# Side-chain substitutions in a minibinder against a Streptomyces ricin-domain protein

The target was a RICIN domain-containing protein from an unclassified Streptomyces, possibly represented here by a single domain. The site comprised strand residues including Glu69, Met79 and Lys85, loops bearing Arg65, Asp81 and Cys100, and part of the N-terminal region.

Target sequence: MKRSTIRAISGSTAFAALMLIWAGPAHAAPSYVLKDLQTHLCLTASNIDRGFATRDCKEGDLYQRFALESLNDGTLAIMSDGTGKCLDGSQDGNVYQTTCNAQNPYMHWYVTERGKDSYSYRSKGTGLCLDSRGDGSAYGRECNSGDYQVWSRIAP

Starting minibinder, 63 residues: MSLADLEGLSPDEIMAKLREAFRQPEVVLSLEEWSRFRQGLEELGFDPALAYQEYVRIKEEQQ

The binder approached this site mainly through its second and third helices. All structures and binding outcomes below were computed, and none was tested by experiment. Each variant was built from and compared with the reference, meaning the best design up to that point, and substitutions always refer to the binder.

## Ser2→Trp and Leu31→Met

With Ser2→Trp and Leu31→Met, the modelled complex seemed more tightly bound, and the variant became the reference. Trp2 gave a previously unengaged loop position a contact with target Ala8. In helix 2, Met31 kept the backbone hydrogen bond to target Glu69 and stayed against Met79 and Met107, adding Cys86 as the pose shifted. Flexible methionine may suit this largely nonpolar patch, although neither substitution was tested alone.

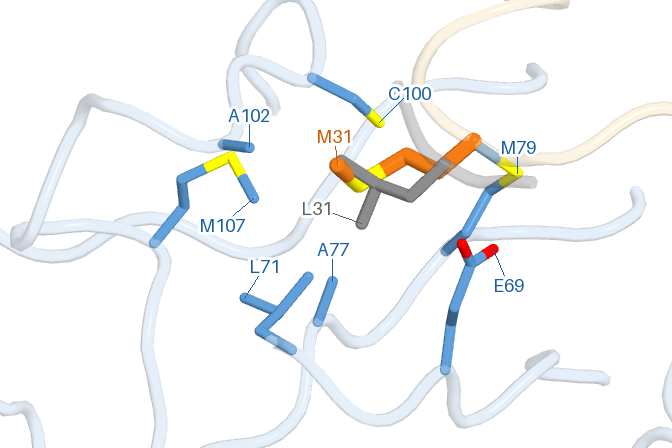
Leu31→Met near target Glu69, Met79, Cys100 and Met107, with the old side chain gray, the new one orange and target residues blue. The close-ups each come from a single predicted structure, whose polar contacts are dashed; only those that persist from model to model count as bonds in the text.

## Glu60→Leu

With Glu60→Leu, the predicted affinity fell. Glu60, in helix 3, had formed a salt bridge with target Arg65, which leucine cannot do. That loss was a plausible cause, but the variant could not be placed reliably on the target, and the reference stood.

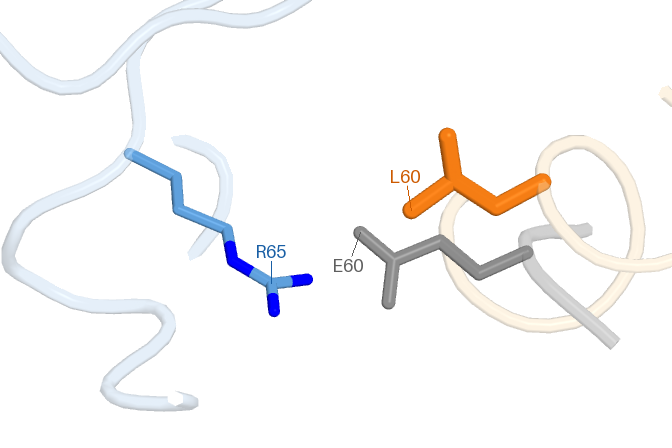
Glu60→Leu beside target Arg65.

## Arg38→Asp

The net result of Arg38→Asp was improved predicted binding. Arg38, in helix 2, had donated a hydrogen bond to the backbone of target Thr83, but held its positive charge close to Lys85. Aspartate formed a salt bridge with that lysine, and in the shifted pose binder Glu42 did too. Turning repulsion into attraction probably outweighed the lost hydrogen bonds, here and at Met31, and Asp38 was carried forward.

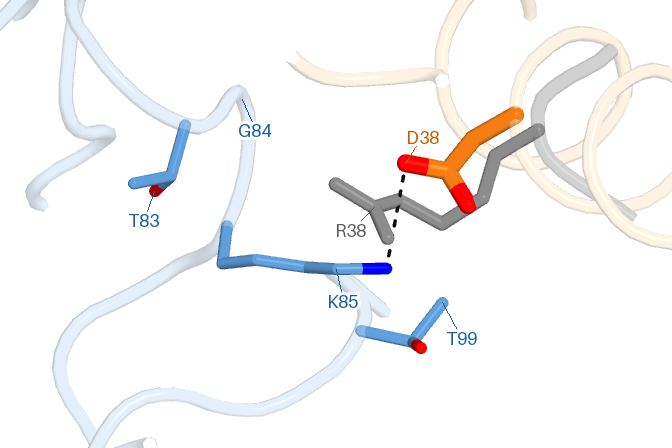
Arg38→Asp with target Thr83, Gly84, Lys85 and Thr99.

## Glu60→Phe

With Glu60→Phe, the modelled complex seemed far more loosely bound. The pose moved, and the ring found no lasting contact to replace the salt bridge with target Arg65. Like the discarded leucine, it suggested that hydrophobic bulk could not stand in for charge here.

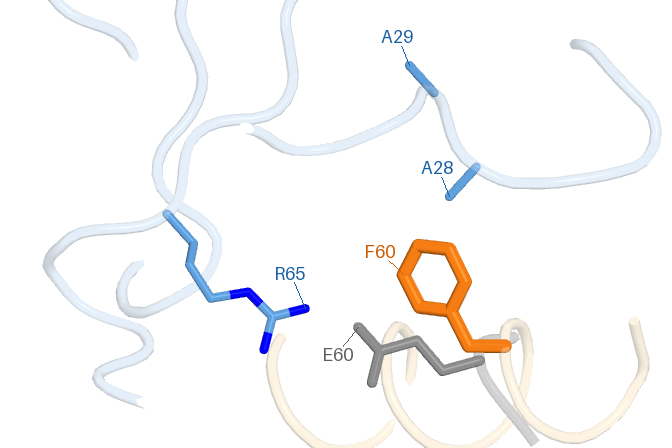
Glu60→Phe near target Ala28, Ala29 and Arg65.

## Glu33→Arg and Glu42→Met

With Glu33→Arg and Glu42→Met, the computed affinity dropped sharply, and the reference was kept. In helix 2, Glu33 had rested against target Ile21 and Glu42 had paired with Lys85. Removing an acid from beside that lysine may have been costly, but no dependable pose emerged and the two effects could not be separated.

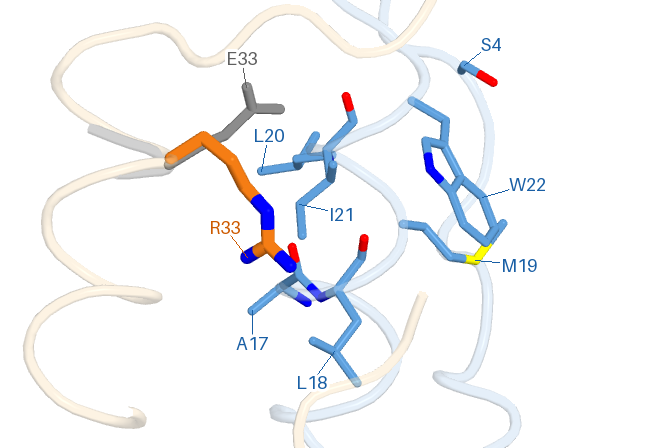
Glu33→Arg beside the target segment from Ala17 to Trp22.

## Pro25→Leu and Gln53→Ala

Pro25→Leu and Gln53→Ala together gave much poorer predicted binding and were dropped. Pro25 had made no steady target contact, whereas Gln53, in helix 3, had lain against target Leu62 and hydrogen-bonded to Tyr63 and the Gly82 backbone. Alanine lacks both the reach and the amide for this role, although losing proline could also have disturbed the binder's loop. The variant's placement was uncertain.

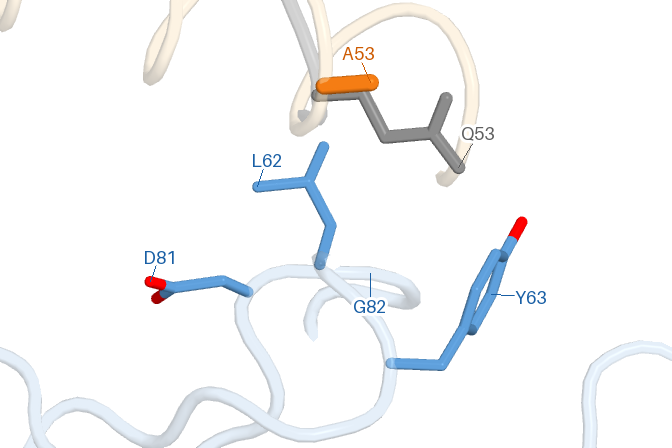
Gln53→Ala with target Leu62, Tyr63, Asp81 and Gly82, the variant laid onto the earlier design's pose.

## Glu33→Gln and Glu60→Asp

With Glu33→Gln and Glu60→Asp, the modelled complex seemed more tightly bound, and both were retained. Gln33 only grazed target Ile21, Gly24 and Pro25. The shorter Asp60 preserved the salt bridge to target Arg65 without glutamate's closeness to the like-charged Asp81, which may have helped. Elsewhere, binder Ser30 met target Pro25, and Met31 regained its backbone hydrogen bond to Glu69.

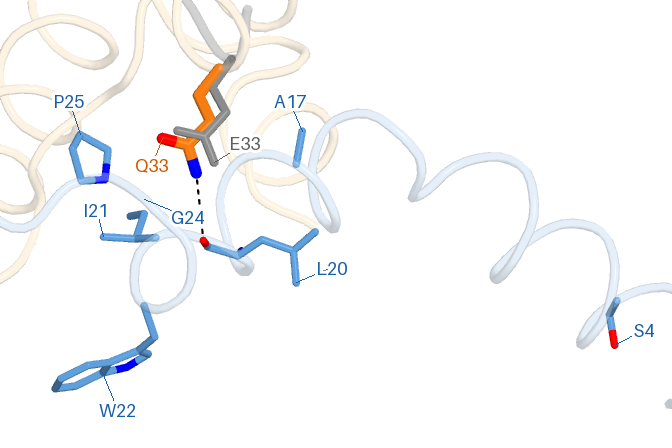
Glu33→Gln near target Ile21, Trp22, Gly24 and Pro25.

## Val56→Thr and Asp60→Glu

With Val56→Thr and Asp60→Glu, the predicted affinity fell steeply, and neither was kept. Val56, in helix 3, had packed against target Asp81. Threonine made that contact position more polar, while glutamate lengthened the acid facing Arg65. Either might have been unfavorable, and without a credible pose the cause remained open.

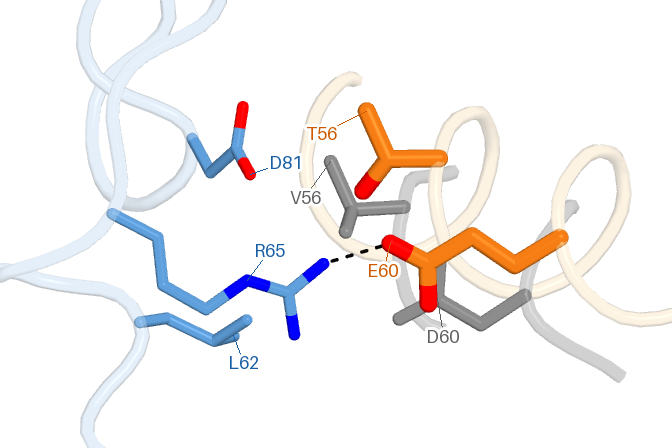
Val56→Thr and Asp60→Glu with target Leu62, Arg65 and Asp81.

## Trp34→Ile

The outcome of Trp34→Ile was poorer predicted binding, so tryptophan stayed. Isoleucine still touched target Met79 from helix 2, but had no equivalent of the indole NH that bonded to the Gly84 backbone. The pose shifted, and binder residues 28, 30 and 31 also lost contacts, suggesting that tryptophan helped to seat the neighboring region.

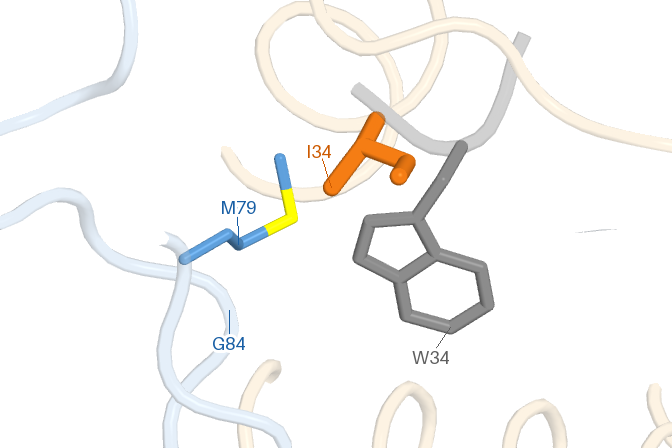
Trp34→Ile against target Met79 and Gly84.

## Asp5→Leu and Asp60→Asn

With Asp5→Leu and Asp60→Asn, the modelled complex seemed more loosely bound, and the reference stood. Loop residue 5 went from brushing target Phe15 to packing against Ala14, Phe15 and Leu18, and other binder residues joined it at Phe15. However, neutral Asn60 lost the Arg65 salt bridge, and the shifted pose lacked Trp34's hydrogen bond. The added hydrophobic contact apparently did not compensate.

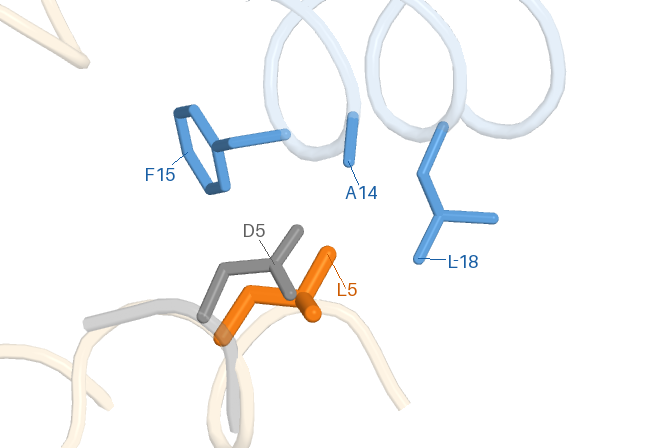
Asp5→Leu with target Ala14, Phe15 and Leu18, the old binder laid onto the new pose.

## Asp5→Ser and Glu26→Pro

With Asp5→Ser and Glu26→Pro, the computed affinity declined, and both loop substitutions were discarded. Ser5 lost the faint contact with target Phe15, and Pro26 only skimmed Trp22, against which glutamate had packed. Binder Ser30 also left target Pro25 as the pose moved. Proline may have constrained the loop unfavorably, but its effect was not isolated.

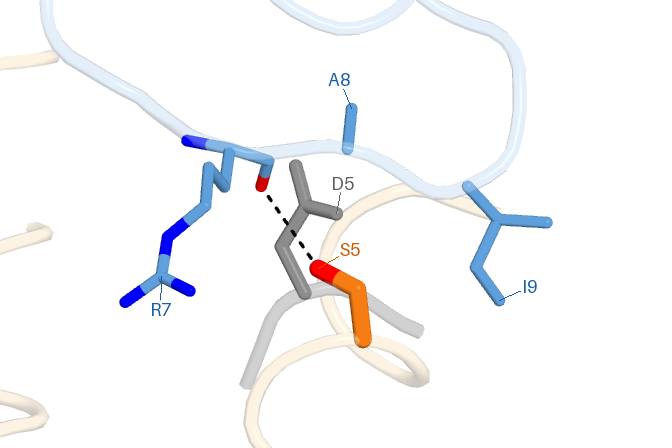
Asp5→Ser with target Arg7, Ala8 and Ile9, the old binder laid onto the new pose.

## Val28→Ile and Phe37→Leu

Val28→Ile and Phe37→Leu together improved predicted binding and entered the reference. The larger loop residue Ile28 added target Ala26 to valine's contacts with Pro25, His27 and Ala28. In helix 2, Leu37 gave up phenylalanine's packing on target Leu18 and scarcely reached Met19. Fuller coverage of the target loop was one possible explanation, but the pose also changed, and neither substitution could be credited alone.

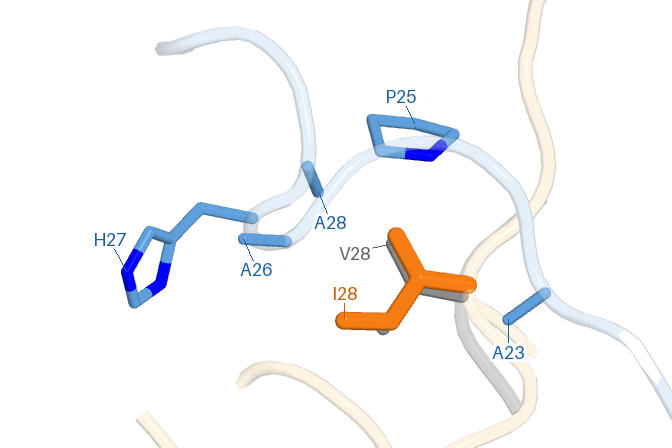
Val28→Ile beside target Pro25, Ala26, His27 and Ala28.

## Tyr52→Arg

With Tyr52→Arg, the modelled complex seemed more tightly bound, and the variant became the reference. Tyr52 had packed from helix 3 against target Met79, Asp81 and Gly84. In an adjusted pose, arginine kept these contacts, reached Thr83 and formed a salt bridge with Asp81. Its long aliphatic stem and charged tip probably suited a surface where methionine adjoined an acid.

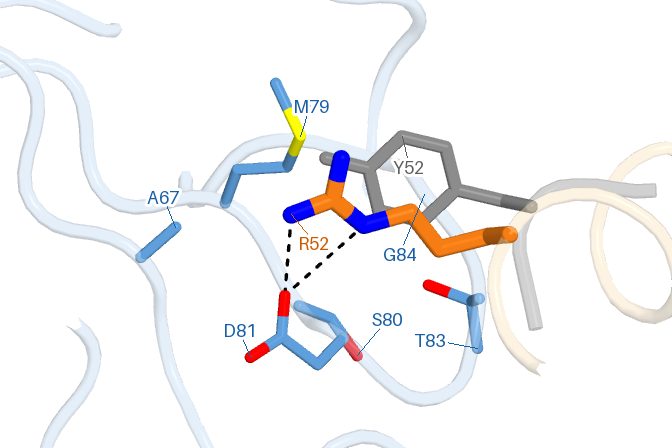
Tyr52→Arg with target Met79, Asp81, Thr83 and Gly84.

## Trp2→Thr and Ser35→Gly

With Trp2→Thr and Ser35→Gly, the predicted affinity rose, and both were carried forward. Position 2 was marginal before and after, while Gly35, in helix 2, lost serine's hydrogen bond to the target Cys100 backbone. Met31 exchanged target Met79 and Met107 for Glu69 and Ala77, and Asp38 now packed against Lys85. Glycine may have let the helix settle differently, but the contacts did not clearly explain the gain.

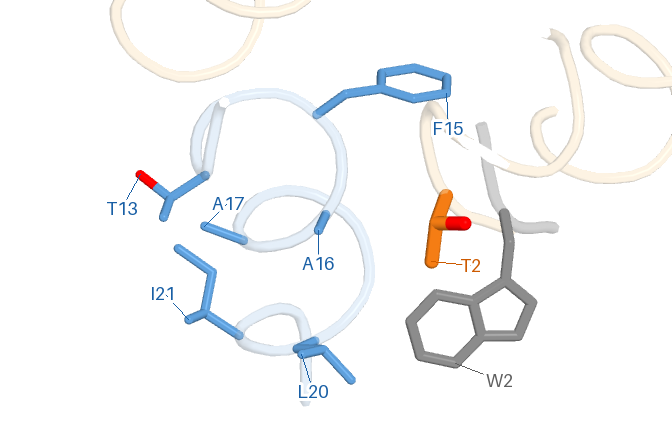
Trp2→Thr near target Phe15, Ala16 and Leu20.

## Asp38→Trp and Asp60→Glu

The combined effect of Asp38→Trp and Asp60→Glu was much poorer predicted binding, and the reference was unchanged. Trp38 lay against target Gly84, Lys85 and Thr99, but the shifted pose lost the Lys85 salt bridges from both position 38 and Glu42. Glu60 still paired with target Arg65. This pointed toward the lost charge pairing at Lys85, although the longer acid may have contributed.

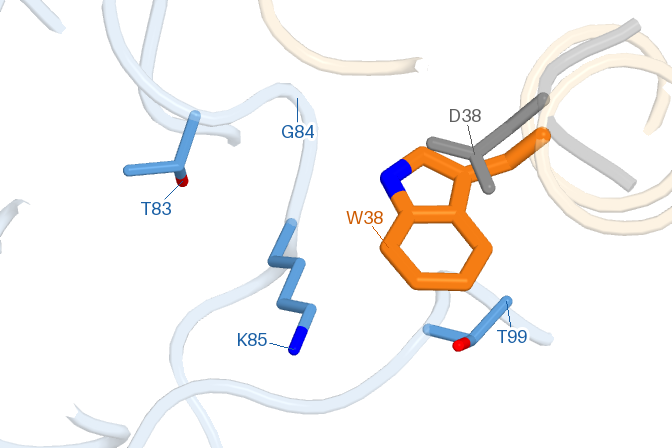
Asp38→Trp with target Thr83, Gly84, Lys85 and Thr99.

## Arg36→Glu

With Arg36→Glu, the modelled complex seemed about as tightly bound, and arginine was kept. Arg36 had packed from helix 2 against target Ala14, whereas glutamate lightly touched Ala14 and Leu18. Neither had a charged partner, which probably explained why the reversal mattered so little.

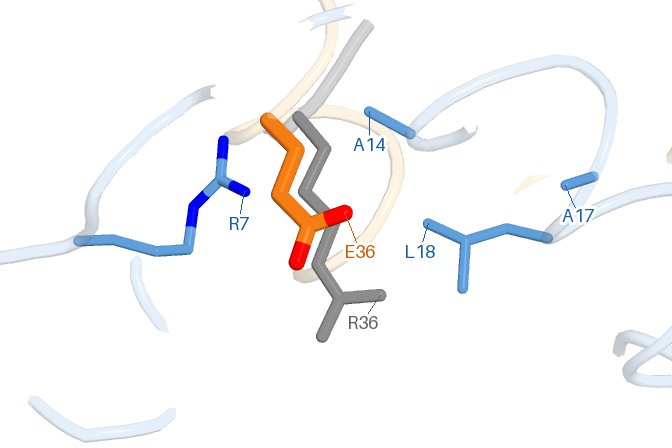
Arg36→Glu near target Arg7, Ala14 and Leu18.

## Gln33→Glu

With Gln33→Glu, the computed affinity stayed essentially where it was, and glutamine remained. The side chain merely exchanged packing on target Trp22 for Ile21. This tolerance suggested that Asp60 had mattered more in the earlier paired substitution, although the surrounding design had since changed.

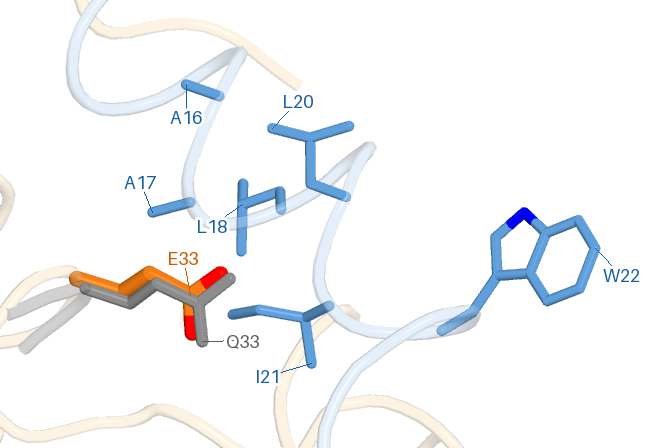
Gln33→Glu beside target Leu20, Ile21 and Trp22.

## Val56→Trp

The result of Val56→Trp was far poorer predicted binding, so valine was retained. Tryptophan kept the packing against target Asp81 and added a hydrogen bond to it, but binder Arg52 lost contact with target Met79, and Met31 moved from Glu69 to Met79. The large ring may have disturbed neighboring packing, although the contacts hardly accounted for so large a decline.

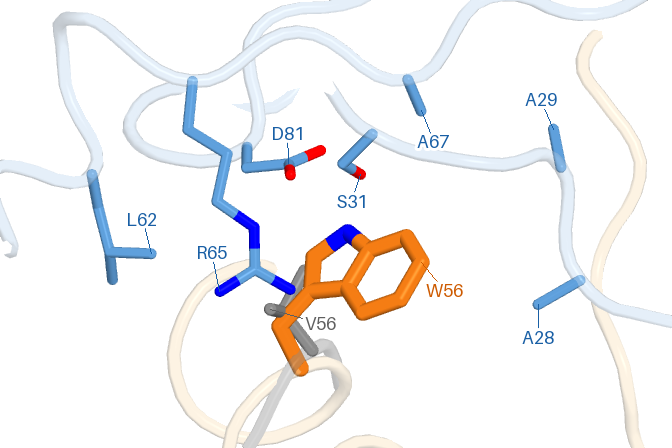
Val56→Trp near target Leu62, Arg65, Ala67 and Asp81.

## Ser30→Asn and Arg52→Pro

With Ser30→Asn and Arg52→Pro, the modelled complex seemed much more loosely bound, and both were discarded. Ser30 had only grazed target Glu69. Proline removed the side chain that paired with target Asp81 and would be expected to distort helix 3. It was therefore the likelier cause, though it was not tested alone and no trustworthy pose was obtained.

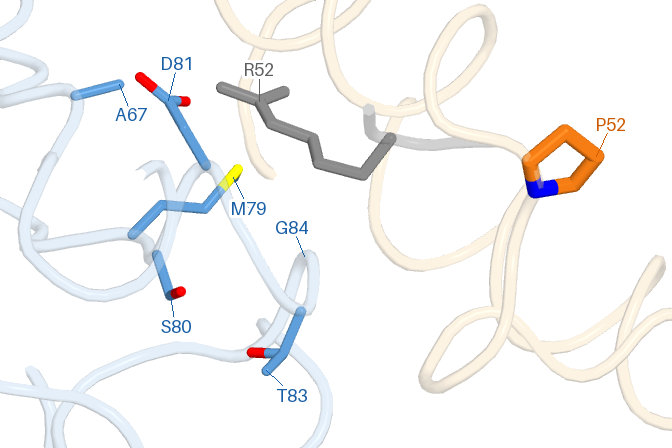
Arg52→Pro with target Met79, Asp81, Thr83 and Gly84, the variant laid onto the earlier design's pose.

## The final design and the target's preferences

The best design was the reference established by Trp2→Thr and Ser35→Gly. Relative to the start, it carried Thr2, Ile28, Met31, Gln33, Gly35, Leu37, Asp38, Arg52 and Asp60. Its predicted binding was far better, and its interface was modelled with confidence.

Final sequence: MTLADLEGLSPDEIMAKLREAFRQPEVILSMEQWGRLDQGLEELGFDPALARQEYVRIKDEQQ

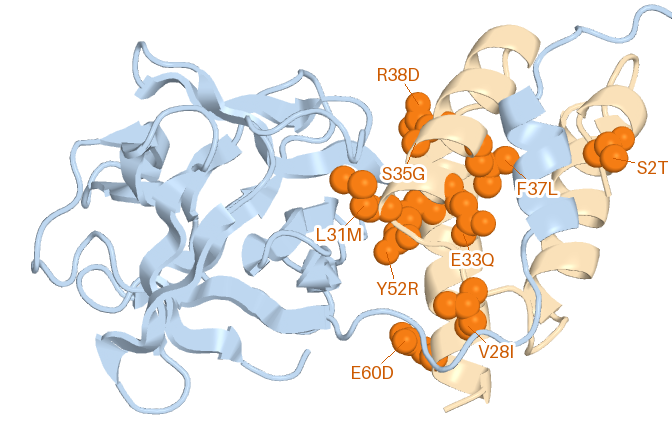
The whole final complex, with the target pale blue, the binder pale orange and side chains that differ from the start as orange spheres.

The predictions favored complementary charge at three places: acids at binder positions 38 and 42 facing target Lys85, arginine at 52 facing Asp81, and an acid at 60, preferably aspartate, facing Arg65. Around these, they favored Trp34, which combined packing on target Met79 with a hydrogen bond to Gly84, and compact valine at 56. With support only from paired substitutions, they also favored Gln53 for hydrogen bonds to target Tyr63 and Gly82, Met31 near Ala77 and Cys100, and Ile28 against the loop from Pro25 to Ala28.

Position 33 tolerated glutamine or glutamate, and position 36 either charge. The predictions argued against a positive charge at 38, uncharged residues at 60, a bulky ring at 56 and, less directly, proline within helix 3. Added hydrophobic contact did not rescue predicted binding in variants that gave up the salt bridges to target Arg65 or Lys85.